Side-chain changes in a minibinder for a Mesorhizobium protein

The target is a carboxymuconolactone decarboxylase family protein from an unclassified Mesorhizobium, and the sequence used here may be one domain of it. The site is a helical surface with a mix of charged, polar and hydrophobic side chains. Facing it is a 66-residue minibinder with two helices.

Target sequence: MQQGFDFQTAESAFDAVNAVRALEEAVKNCGFEQSLIVLVKMRASQINGCAWRIHSHIRNARFHGQTEERLRVLHAWRDPAMPFSARERAALAWTEALTVLSTTHVTDAIHQQAREQFDRDELAKLTLLVGTTNLWDRLSIGFRSVLHAAGEACSDGRSTGCTCSATIVPVDVRYAQRRRKQPASSRT

Starting binder: GLSYAERIEILAKKLKIAEDKYDKYMEMALKADGKTRAILKKLIEALDTKAGDLKTAIMYNSIMAQ

Backbone model:
């Protein structure tokens, strides 16, 4: 995507964004089972409320053996009746702890649960996966995709995750918004 | 040249095309076996990479549009 910036243009965020893409690719290829990777990505983006990335994660999850039915109940993974393995539950607990780090912290119990399922090398890779996913979510949320501009109240505002997680937003909604105003005005 | 908003609209249209092809090949792969499924899996992986590159470009242009 390098187009005409190279003679006098500032390399503003271009190199940094491409470095994030390269990090994402390295983490994807680090040896974890792909079905777990997509589950972790989906959960982190659910917690962050990043509909843009949730939509893309659903496609990848289907390809890597996660059903829509499992993804629909993913937010309730802590319920013992939900169909997640001990390894998946350990990854999800780790993902949540590192995604809302200032609130949850990494307790000794969460760390012990992670070490029961992941060795030191695997846990480092899982941590990098969670961090990379959060980085992309923060960029997407902070710089707003066109799909996040609506701000429309659905049922009662705060519960959009529950309702929206049960309904896959059609791709056309992603392109519905046309704004003359720059995204910066929306941060005031 | 095109504004950042205009670039995003072009990229989003390309992304929709890639995602629609991805969905079609995914449905075909669910019904296929053997070599046909393996070929479709490679095509789906290529479309996923293309979609990732398009999303990265949309992200860059979204940053620049601020």
């Amino acid at each position: 995507m390098q187009q005409g910036f190279d003679f006098q243009t500032a390399e503003s965020a271009f190199d940094a964004v491409n470095a994030v893409r390269a990090l994402e690719e390295a983490v994807k290829n680090c040896g974890f089972e792909q079905s777990l990777i997509v589950l972790v990505k989906m959960r982190a983006s659910q917690i962050n409320g990043c509909a843009w990335r949730i939509h893309s994660h659903i496609r990848n999850a289907r390809f890597h053996g996660q059903t829509e039915e499992r993804l629909r109940v993913l937010h309730a993974w802590r319920d013992p009746a939900m169909p997640f393995s001990a390894r998946e539950r350990a990854a999800l607990a780790w993902t949540e702890a590192l995604t809302v780090l200032s609130t949850t912290h990494v307790t000794d119990a969460i760390h012990q649960q992670a070490r029961e399922q992941f060795d030191r090398d695997e846990l480092a890779k899982l941590t990098l996966l969670v961090g990379t996913t959060n980085l992309w979510d923060r960029l997407s949320i902070g710089f707003r995709s066109v799909l996040h501009a609506a701000g429309e109240a659905c049922s009662d505002g705060r519960s959009t995750g529950c309702t929206c997680s049960a309904t896959i937003v059609p791709v056309d909604v992603r392109y519905a918004q046309r704004r003359r105003k720059q995204p910066a005005s929306s941060r005031t | 040249g095109l504004s950042y908003a205009e670039r995003i609209e072009i990229l989003a249209k390309k992304l929709k095309i890639a995602e629609d092809k991805y969905d079609k090949y995914m449905e075909m792969a669910l019904k296929a076996d053997g070599k046909t499924r393996a070929i479709l899996k490679k095509l789906i992986e290529a479309l996923d990479t293309k979609a990732g590159d398009l999303k990265t470009a949309i992200m860059y242009n979204s940053i620049m549009a601020q």

Every structure and binding effect described here is a computed prediction, and none has been measured. Each candidate is made from the baseline, the best design up to that point, and compared with it. Changes always refer to binder residues.

1. What happens when p.Lys16Gln and p.Glu19Ala are made together? Both sit in helix 1, where Lys16 has no steady contact with the target and Glu19 lies against target Arg59, forming a salt bridge. The candidate is predicted to bind worse. It cannot be placed on the target with confidence, so its contacts are unknown. Losing the negative charge beside Arg59 is a plausible cause, though the two changes are not tested separately.

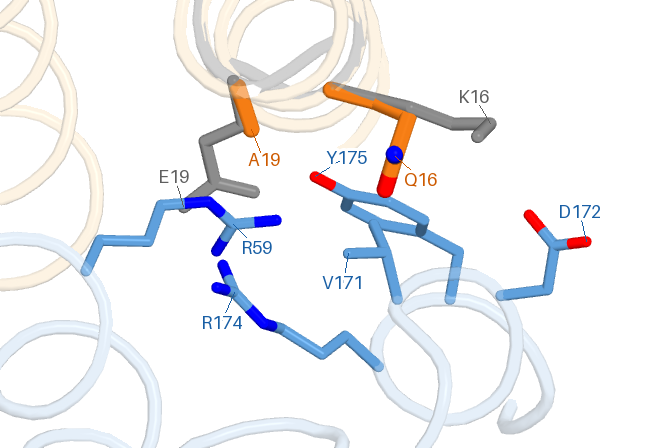
The p.Lys16Gln and p.Glu19Ala candidate is laid onto the earlier pose near target Arg59, Arg174 and Tyr175, with old side chains gray, new ones orange and target residues blue. In every panel, a dashed line is a polar contact in that particular model; the description keeps to bonds found in a majority of the models.

2. How does the pair p.Thr56Asp and p.Gln66Asn fare? Thr56, in helix 2, rests against target Arg21, while Gln66, in the loop ending the chain, touches target Phe143. This candidate scores below the baseline, and no reliable pose emerges. Aspartate might seem a natural partner for arginine, but it is costly to bury and a poor helix former. The shorter asparagine may also fall short of Phe143, so either change could be responsible.

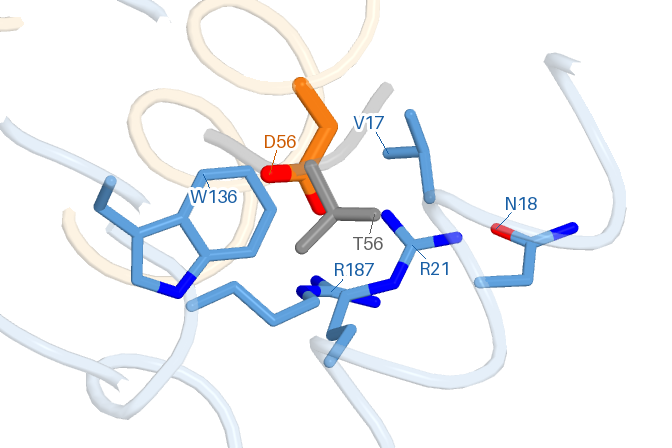
The p.Thr56Asp change is shown with target Val17, Asn18, Arg21 and Trp136.

3. What does p.Ala65Leu do? Ala65 lies at the end of helix 2 and makes no lasting contact with the target. The change is predicted to be harmless, with no clear gain, and is not kept. The pose shifts, but leucine finds no steady partner either, which probably leaves its extra hydrophobic surface unused.

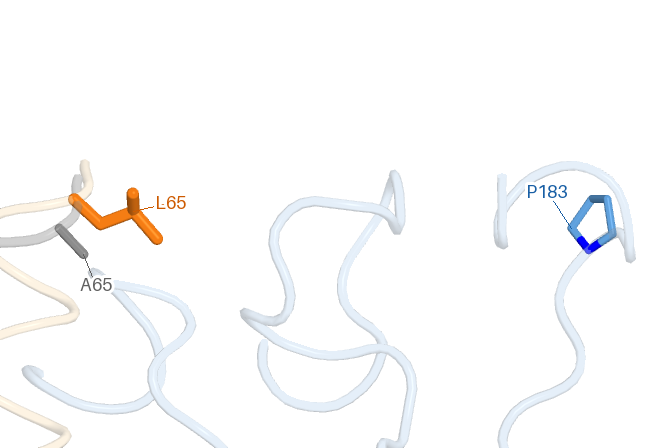
The p.Ala65Leu change is shown with target Pro183.

4. What is the effect of p.Met59Gly? The binder's Met59 extends from helix 2 to meet target Trp136, Leu139 and Ser140. By the model, this candidate is far less likely to bind, and its position on the target is uncertain. Glycine has no side chain to cover this largely hydrophobic patch, and its flexibility may also loosen the helix.

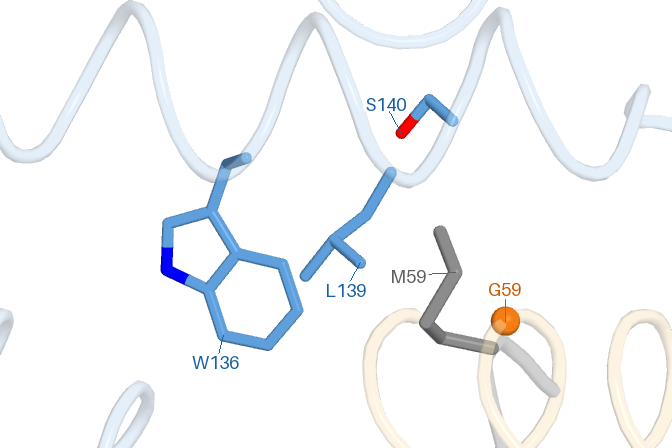
The p.Met59Gly candidate is laid onto the earlier pose beside target Trp136, Leu139 and Ser140.

5. How does p.Met26His compare? Met26, in helix 1, lies against target Arg62 and Phe63. The candidate scores about level with the starting design, which remains the baseline. Histidine touches the same residues in a shifted pose, suggesting that a modest ring can stand in for methionine here despite being more polar.

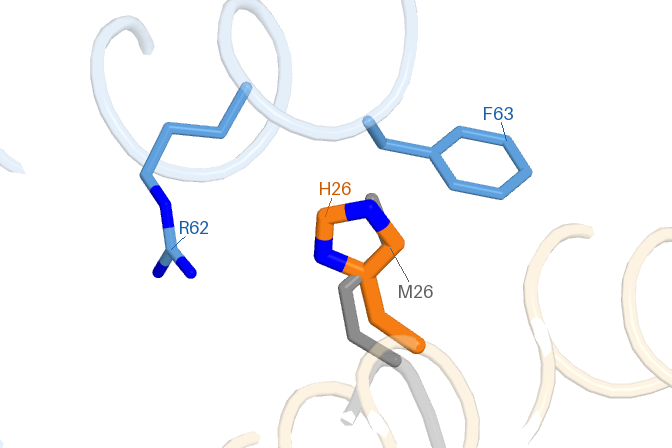
The p.Met26His change appears beside target Arg62 and Phe63.

6. What comes of p.Ala29Tyr? Ala29 sits about a turn further along helix 1, without a steady target partner. The candidate is predicted to bind better and becomes the baseline. Tyr29 reaches target Phe63, the pose adjusts, and binder Glu27 gains a salt bridge to target Arg62. The tyrosine ring probably covers a part of Phe63 that alanine cannot reach, and the new charge pair may add to the benefit.

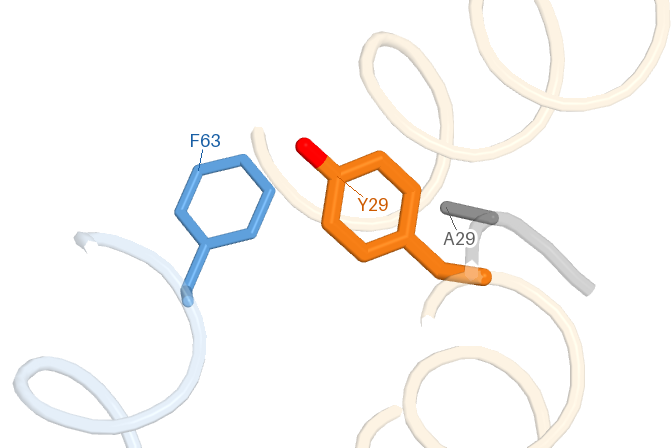
The p.Ala29Tyr change appears beside target Phe63.

7. Does p.Glu19Asp make a difference? Glu19 leans on target Arg59 and pairs with its charge. Predicted binding is about the same, so the baseline keeps glutamate. Aspartate preserves both the contact and the salt bridge, although binder Tyr22 loses a hydrogen bond to target Asn60. The negative charge seems to matter more here than the length of the side chain carrying it.

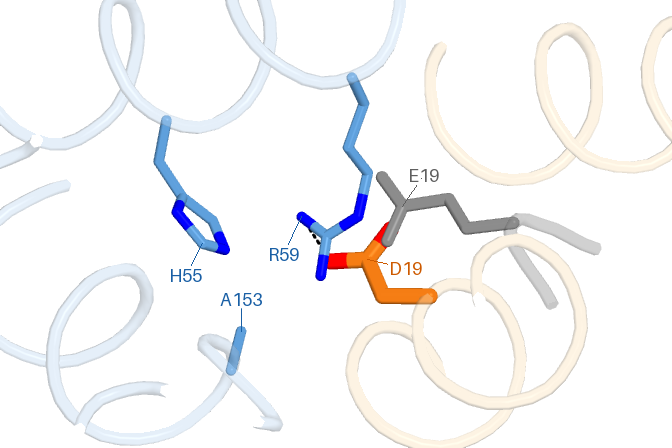
The p.Glu19Asp change is drawn with target His55, Arg59 and Ala153.

8. Where does p.Met26Trp leave the design? The methionine being replaced touches target Arg62 and Phe63. The change is predicted to be harmful and is dropped. Tryptophan still meets both residues, but binder Tyr29 loses contact with Phe63, binder Glu27 loses its salt bridge to Arg62, and binder Tyr22 loses its hydrogen bond to target Asn60. Since the smaller histidine ring is tolerated in the starting design, the likely problem is bulk that pushes neighbors away from their partners.

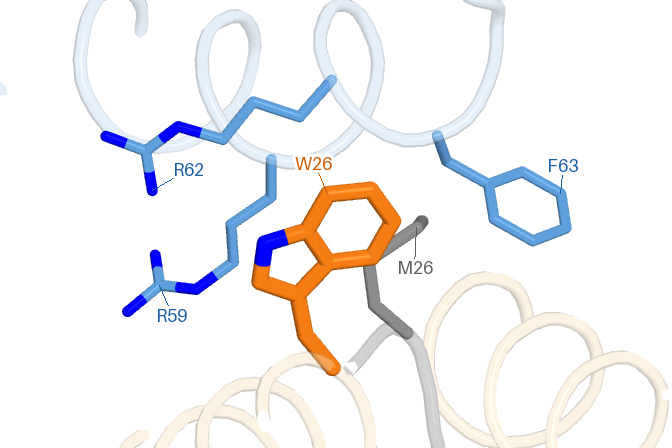
The p.Met26Trp change is drawn with target Arg59, Arg62 and Phe63.

9. What about p.Leu30Ile? Leu30, in helix 1, only grazes target Arg62. The candidate scores much like the baseline and is not carried forward. In its shifted pose, isoleucine has no steady target contact, so the original light touch probably contributes little.

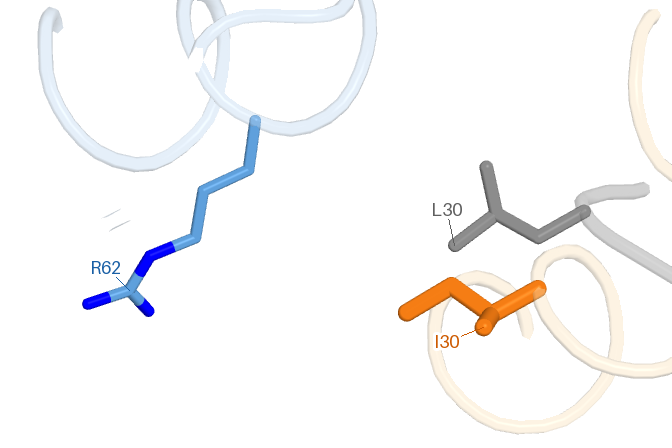
The p.Leu30Ile change is shown near target Arg62.

10. How does the design respond to p.Met59Ile? In the current baseline, binder Met59 contacts target Trp136, Leu139, Ser140 and Phe143. The candidate is more likely to bind, by the model, and takes over as the baseline with Tyr29 retained. Ile59 settles against target Trp52, Trp136 and Leu139. As the pose shifts, binder Ile58 gains contact with Trp52 and binder Ser62 forms a hydrogen bond to target Ser145. Unlike glycine, isoleucine keeps hydrophobic bulk here, and its compact, less flexible shape may fit the patch more snugly than methionine does.

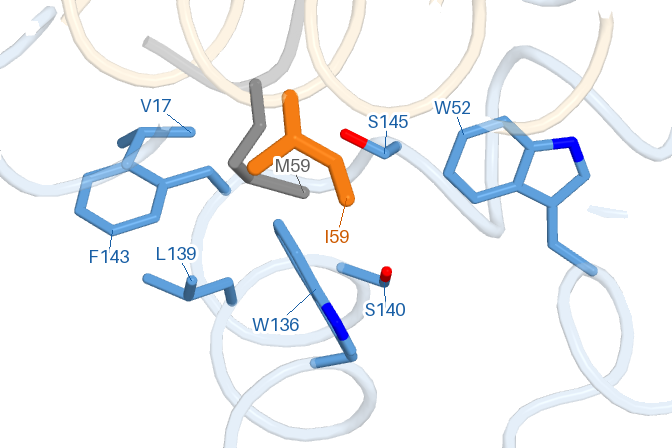
The p.Met59Ile change is shown among target Trp52, Trp136, Leu139, Ser140 and Phe143.

11. What follows from p.Tyr29Phe? Tyr29 rests on target Phe63, and this change removes only its hydroxyl group. The effect is predicted to be neutral, and tyrosine stays. Phenylalanine maintains the contact through a shift in pose, which suggests that the ring is the useful part.

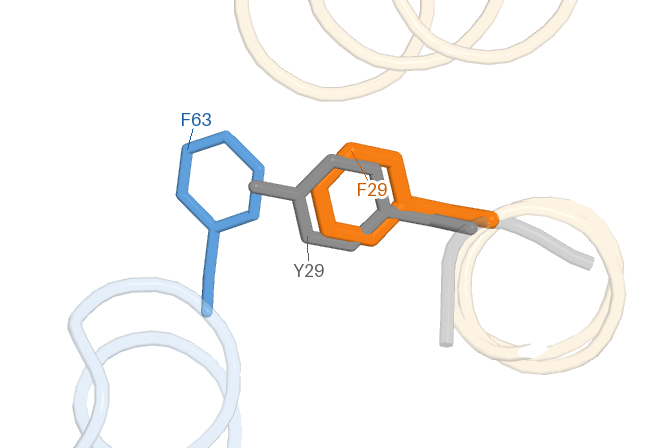
The p.Tyr29Phe change is drawn next to target Phe63.

12. Does p.Ser3Val alter the prediction? Ser3 is in the loop at the start of the binder and has no consistent target contact. The candidate scores about the same as the baseline, which stands. Although the pose moves, valine also stays unengaged, so this position appears to have little role in the interface.

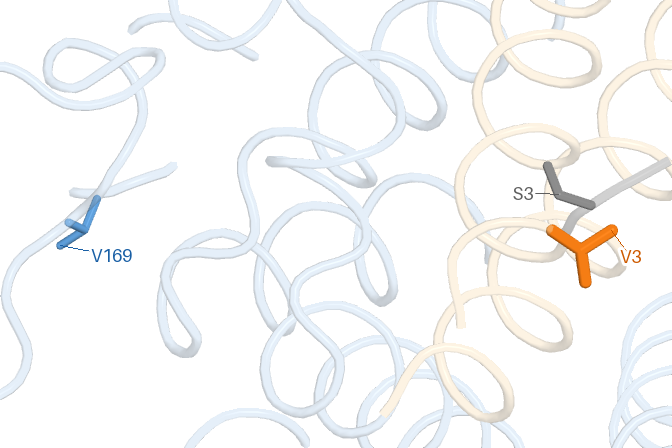
The p.Ser3Val change is drawn with target Val169.

13. What do p.Met26Leu and p.Ser62Met do in combination? Met26 contacts target Arg62 and Phe63, while the binder's Ser62, late in helix 2, hydrogen bonds to target Ser145. The candidate is predicted to bind far better, and both changes enter the baseline. In a shifted pose, Leu26 touches target Arg59 as well as Arg62 and Phe63, and Met62 trades the hydrogen bond for contact with target Phe143 and Leu147. Leucine may suit the nonpolar stems of the arginines, while methionine may extend the hydrophobic contact around binder Ile59. Neither change is tested alone, so the credit cannot be assigned to one.

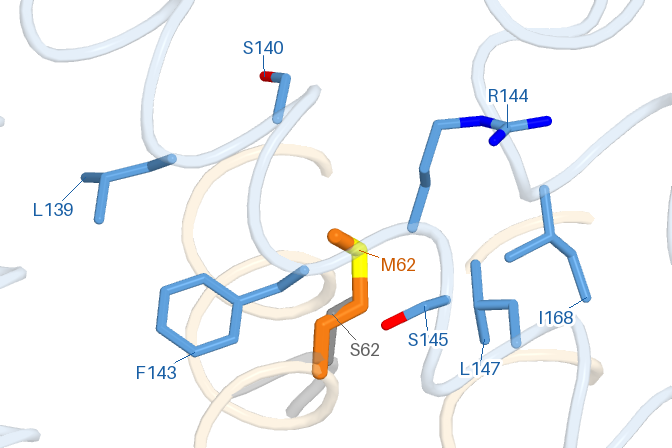
The p.Ser62Met change appears with target Leu139, Phe143, Ser145 and Leu147.

14. How does p.Tyr29Val turn out? Tyr29 still lies against target Phe63 in the new baseline. The candidate scores below that baseline and is set aside. The pose shifts and valine makes no steady target contact. Taken with alanine and phenylalanine at this position, the result suggests that being hydrophobic is not enough: the side chain must reach Phe63.

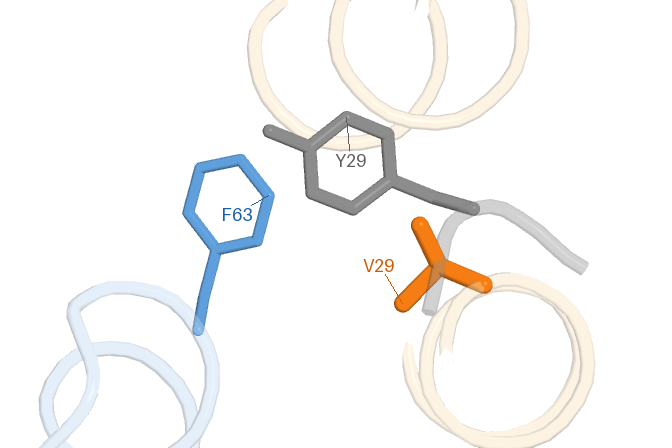
The p.Tyr29Val change is shown with target Phe63.

15. What is the result of p.Ile59Pro? Binder Ile59 sits against target Trp52, Trp136 and Leu139. The change is predicted to be very harmful, so isoleucine stays. Proline merely brushes Trp136. In the altered pose, binder Thr56 picks up contact with target Val17, but binder Asp48 loses its hydrogen bond to target Asn60. Proline lacks the backbone hydrogen that a helix relies on, so it probably distorts helix 2 while also leaving the patch poorly covered.

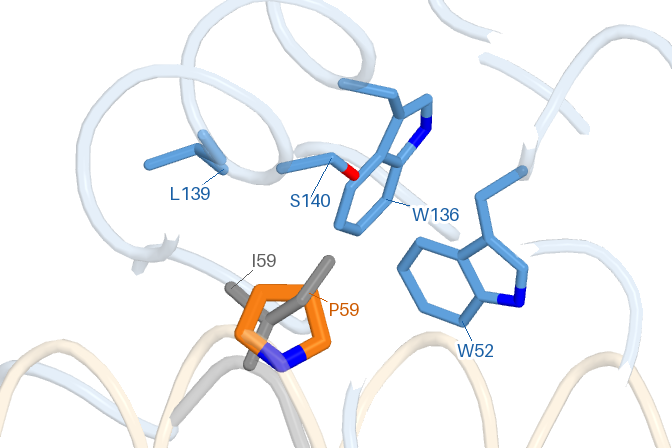
The p.Ile59Pro change appears among target Trp52, Trp136, Leu139 and Ser140.

16. How do p.Ile8Tyr and p.Thr56Tyr perform together? Ile8, in helix 1, has only a glancing contact with target Leu147, and Thr56 now rests on target Trp136. The candidate scores far below the baseline, and neither change is kept. Tyr8 still hardly meets Leu147, whereas Tyr56 lies against target Val17, Asn18 and Arg21. The pose shifts, and binder Asp48 loses its salt bridge to target Lys28 and its hydrogen bond to target Asn60. The backbone of binder Thr49 also loses its hydrogen bond to Arg21. A large ring at position 56 may lever helix 2 away from these partners, though an effect of Tyr8 cannot be excluded.

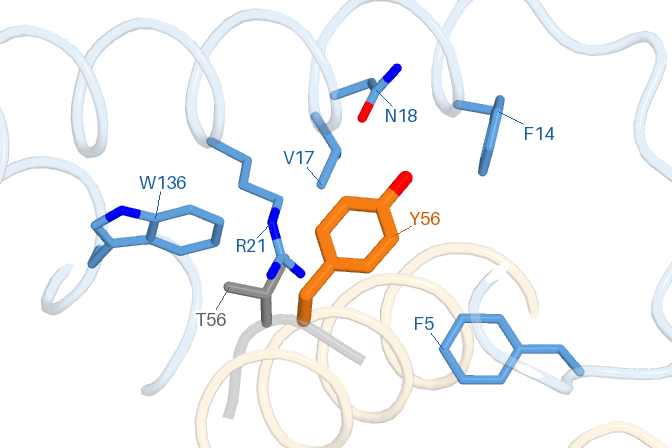
The p.Thr56Tyr change is drawn with target Val17, Asn18, Arg21 and Trp136.

The best design overall is candidate 13, which carries p.Met26Leu, p.Ala29Tyr, p.Met59Ile and p.Ser62Met. It is predicted to bind far better than the starting design, and its interface is modelled with confidence.

Final binder: GLSYAERIEILAKKLKIAEDKYDKYLEMYLKADGKTRAILKKLIEALDTKAGDLKTAIIYNMIMAQ

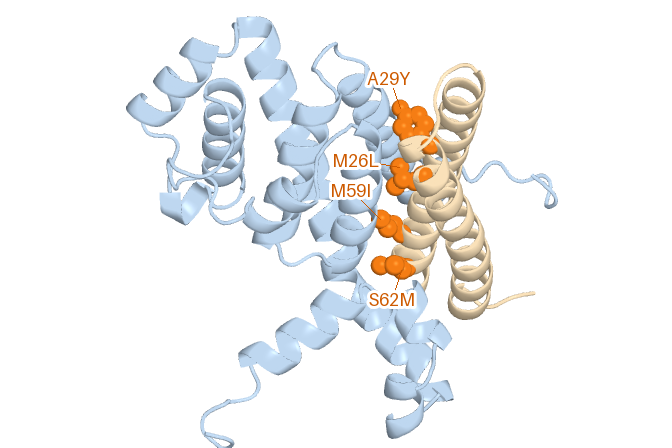
The whole final complex is shown with the target pale blue, the binder pale orange and the side chains that differ from the start as orange spheres.

So what does this target want from a binder? On helix 2, the predictions favor hydrophobic cover for target Trp52, Trp136, Leu139, Phe143 and Leu147. Binder position 59 is central: isoleucine is preferred to methionine, while glycine and proline are strongly disfavored. Binder Ile58, Met62 and Ile63 extend that cover, with Met62 supported only as part of a pair with Leu26.

On helix 1, the predictions favor an aromatic ring at position 29, either tyrosine or phenylalanine, to reach target Phe63, and a medium-sized side chain such as leucine at position 26. Acidic residues meet the target's positive charges in the modelled complex: binder Glu19 and Asp23 pair with target Arg59, binder Glu27 with target Arg62, binder Asp48 with target Lys28, and binder Asp53 with target Arg21. Of these acids only position 19 is varied, and glutamate and aspartate serve about equally there.

The predictions argue against helix breakers at binder position 59, short side chains at 29 and tryptophan at 26. More tentatively, they favor keeping threonine at 56, since aspartate and tyrosine each appear only alongside another change. The hydrophobic replacements at positions 3, 30 and 65, which find no steady partner on the target, bring no predicted gain.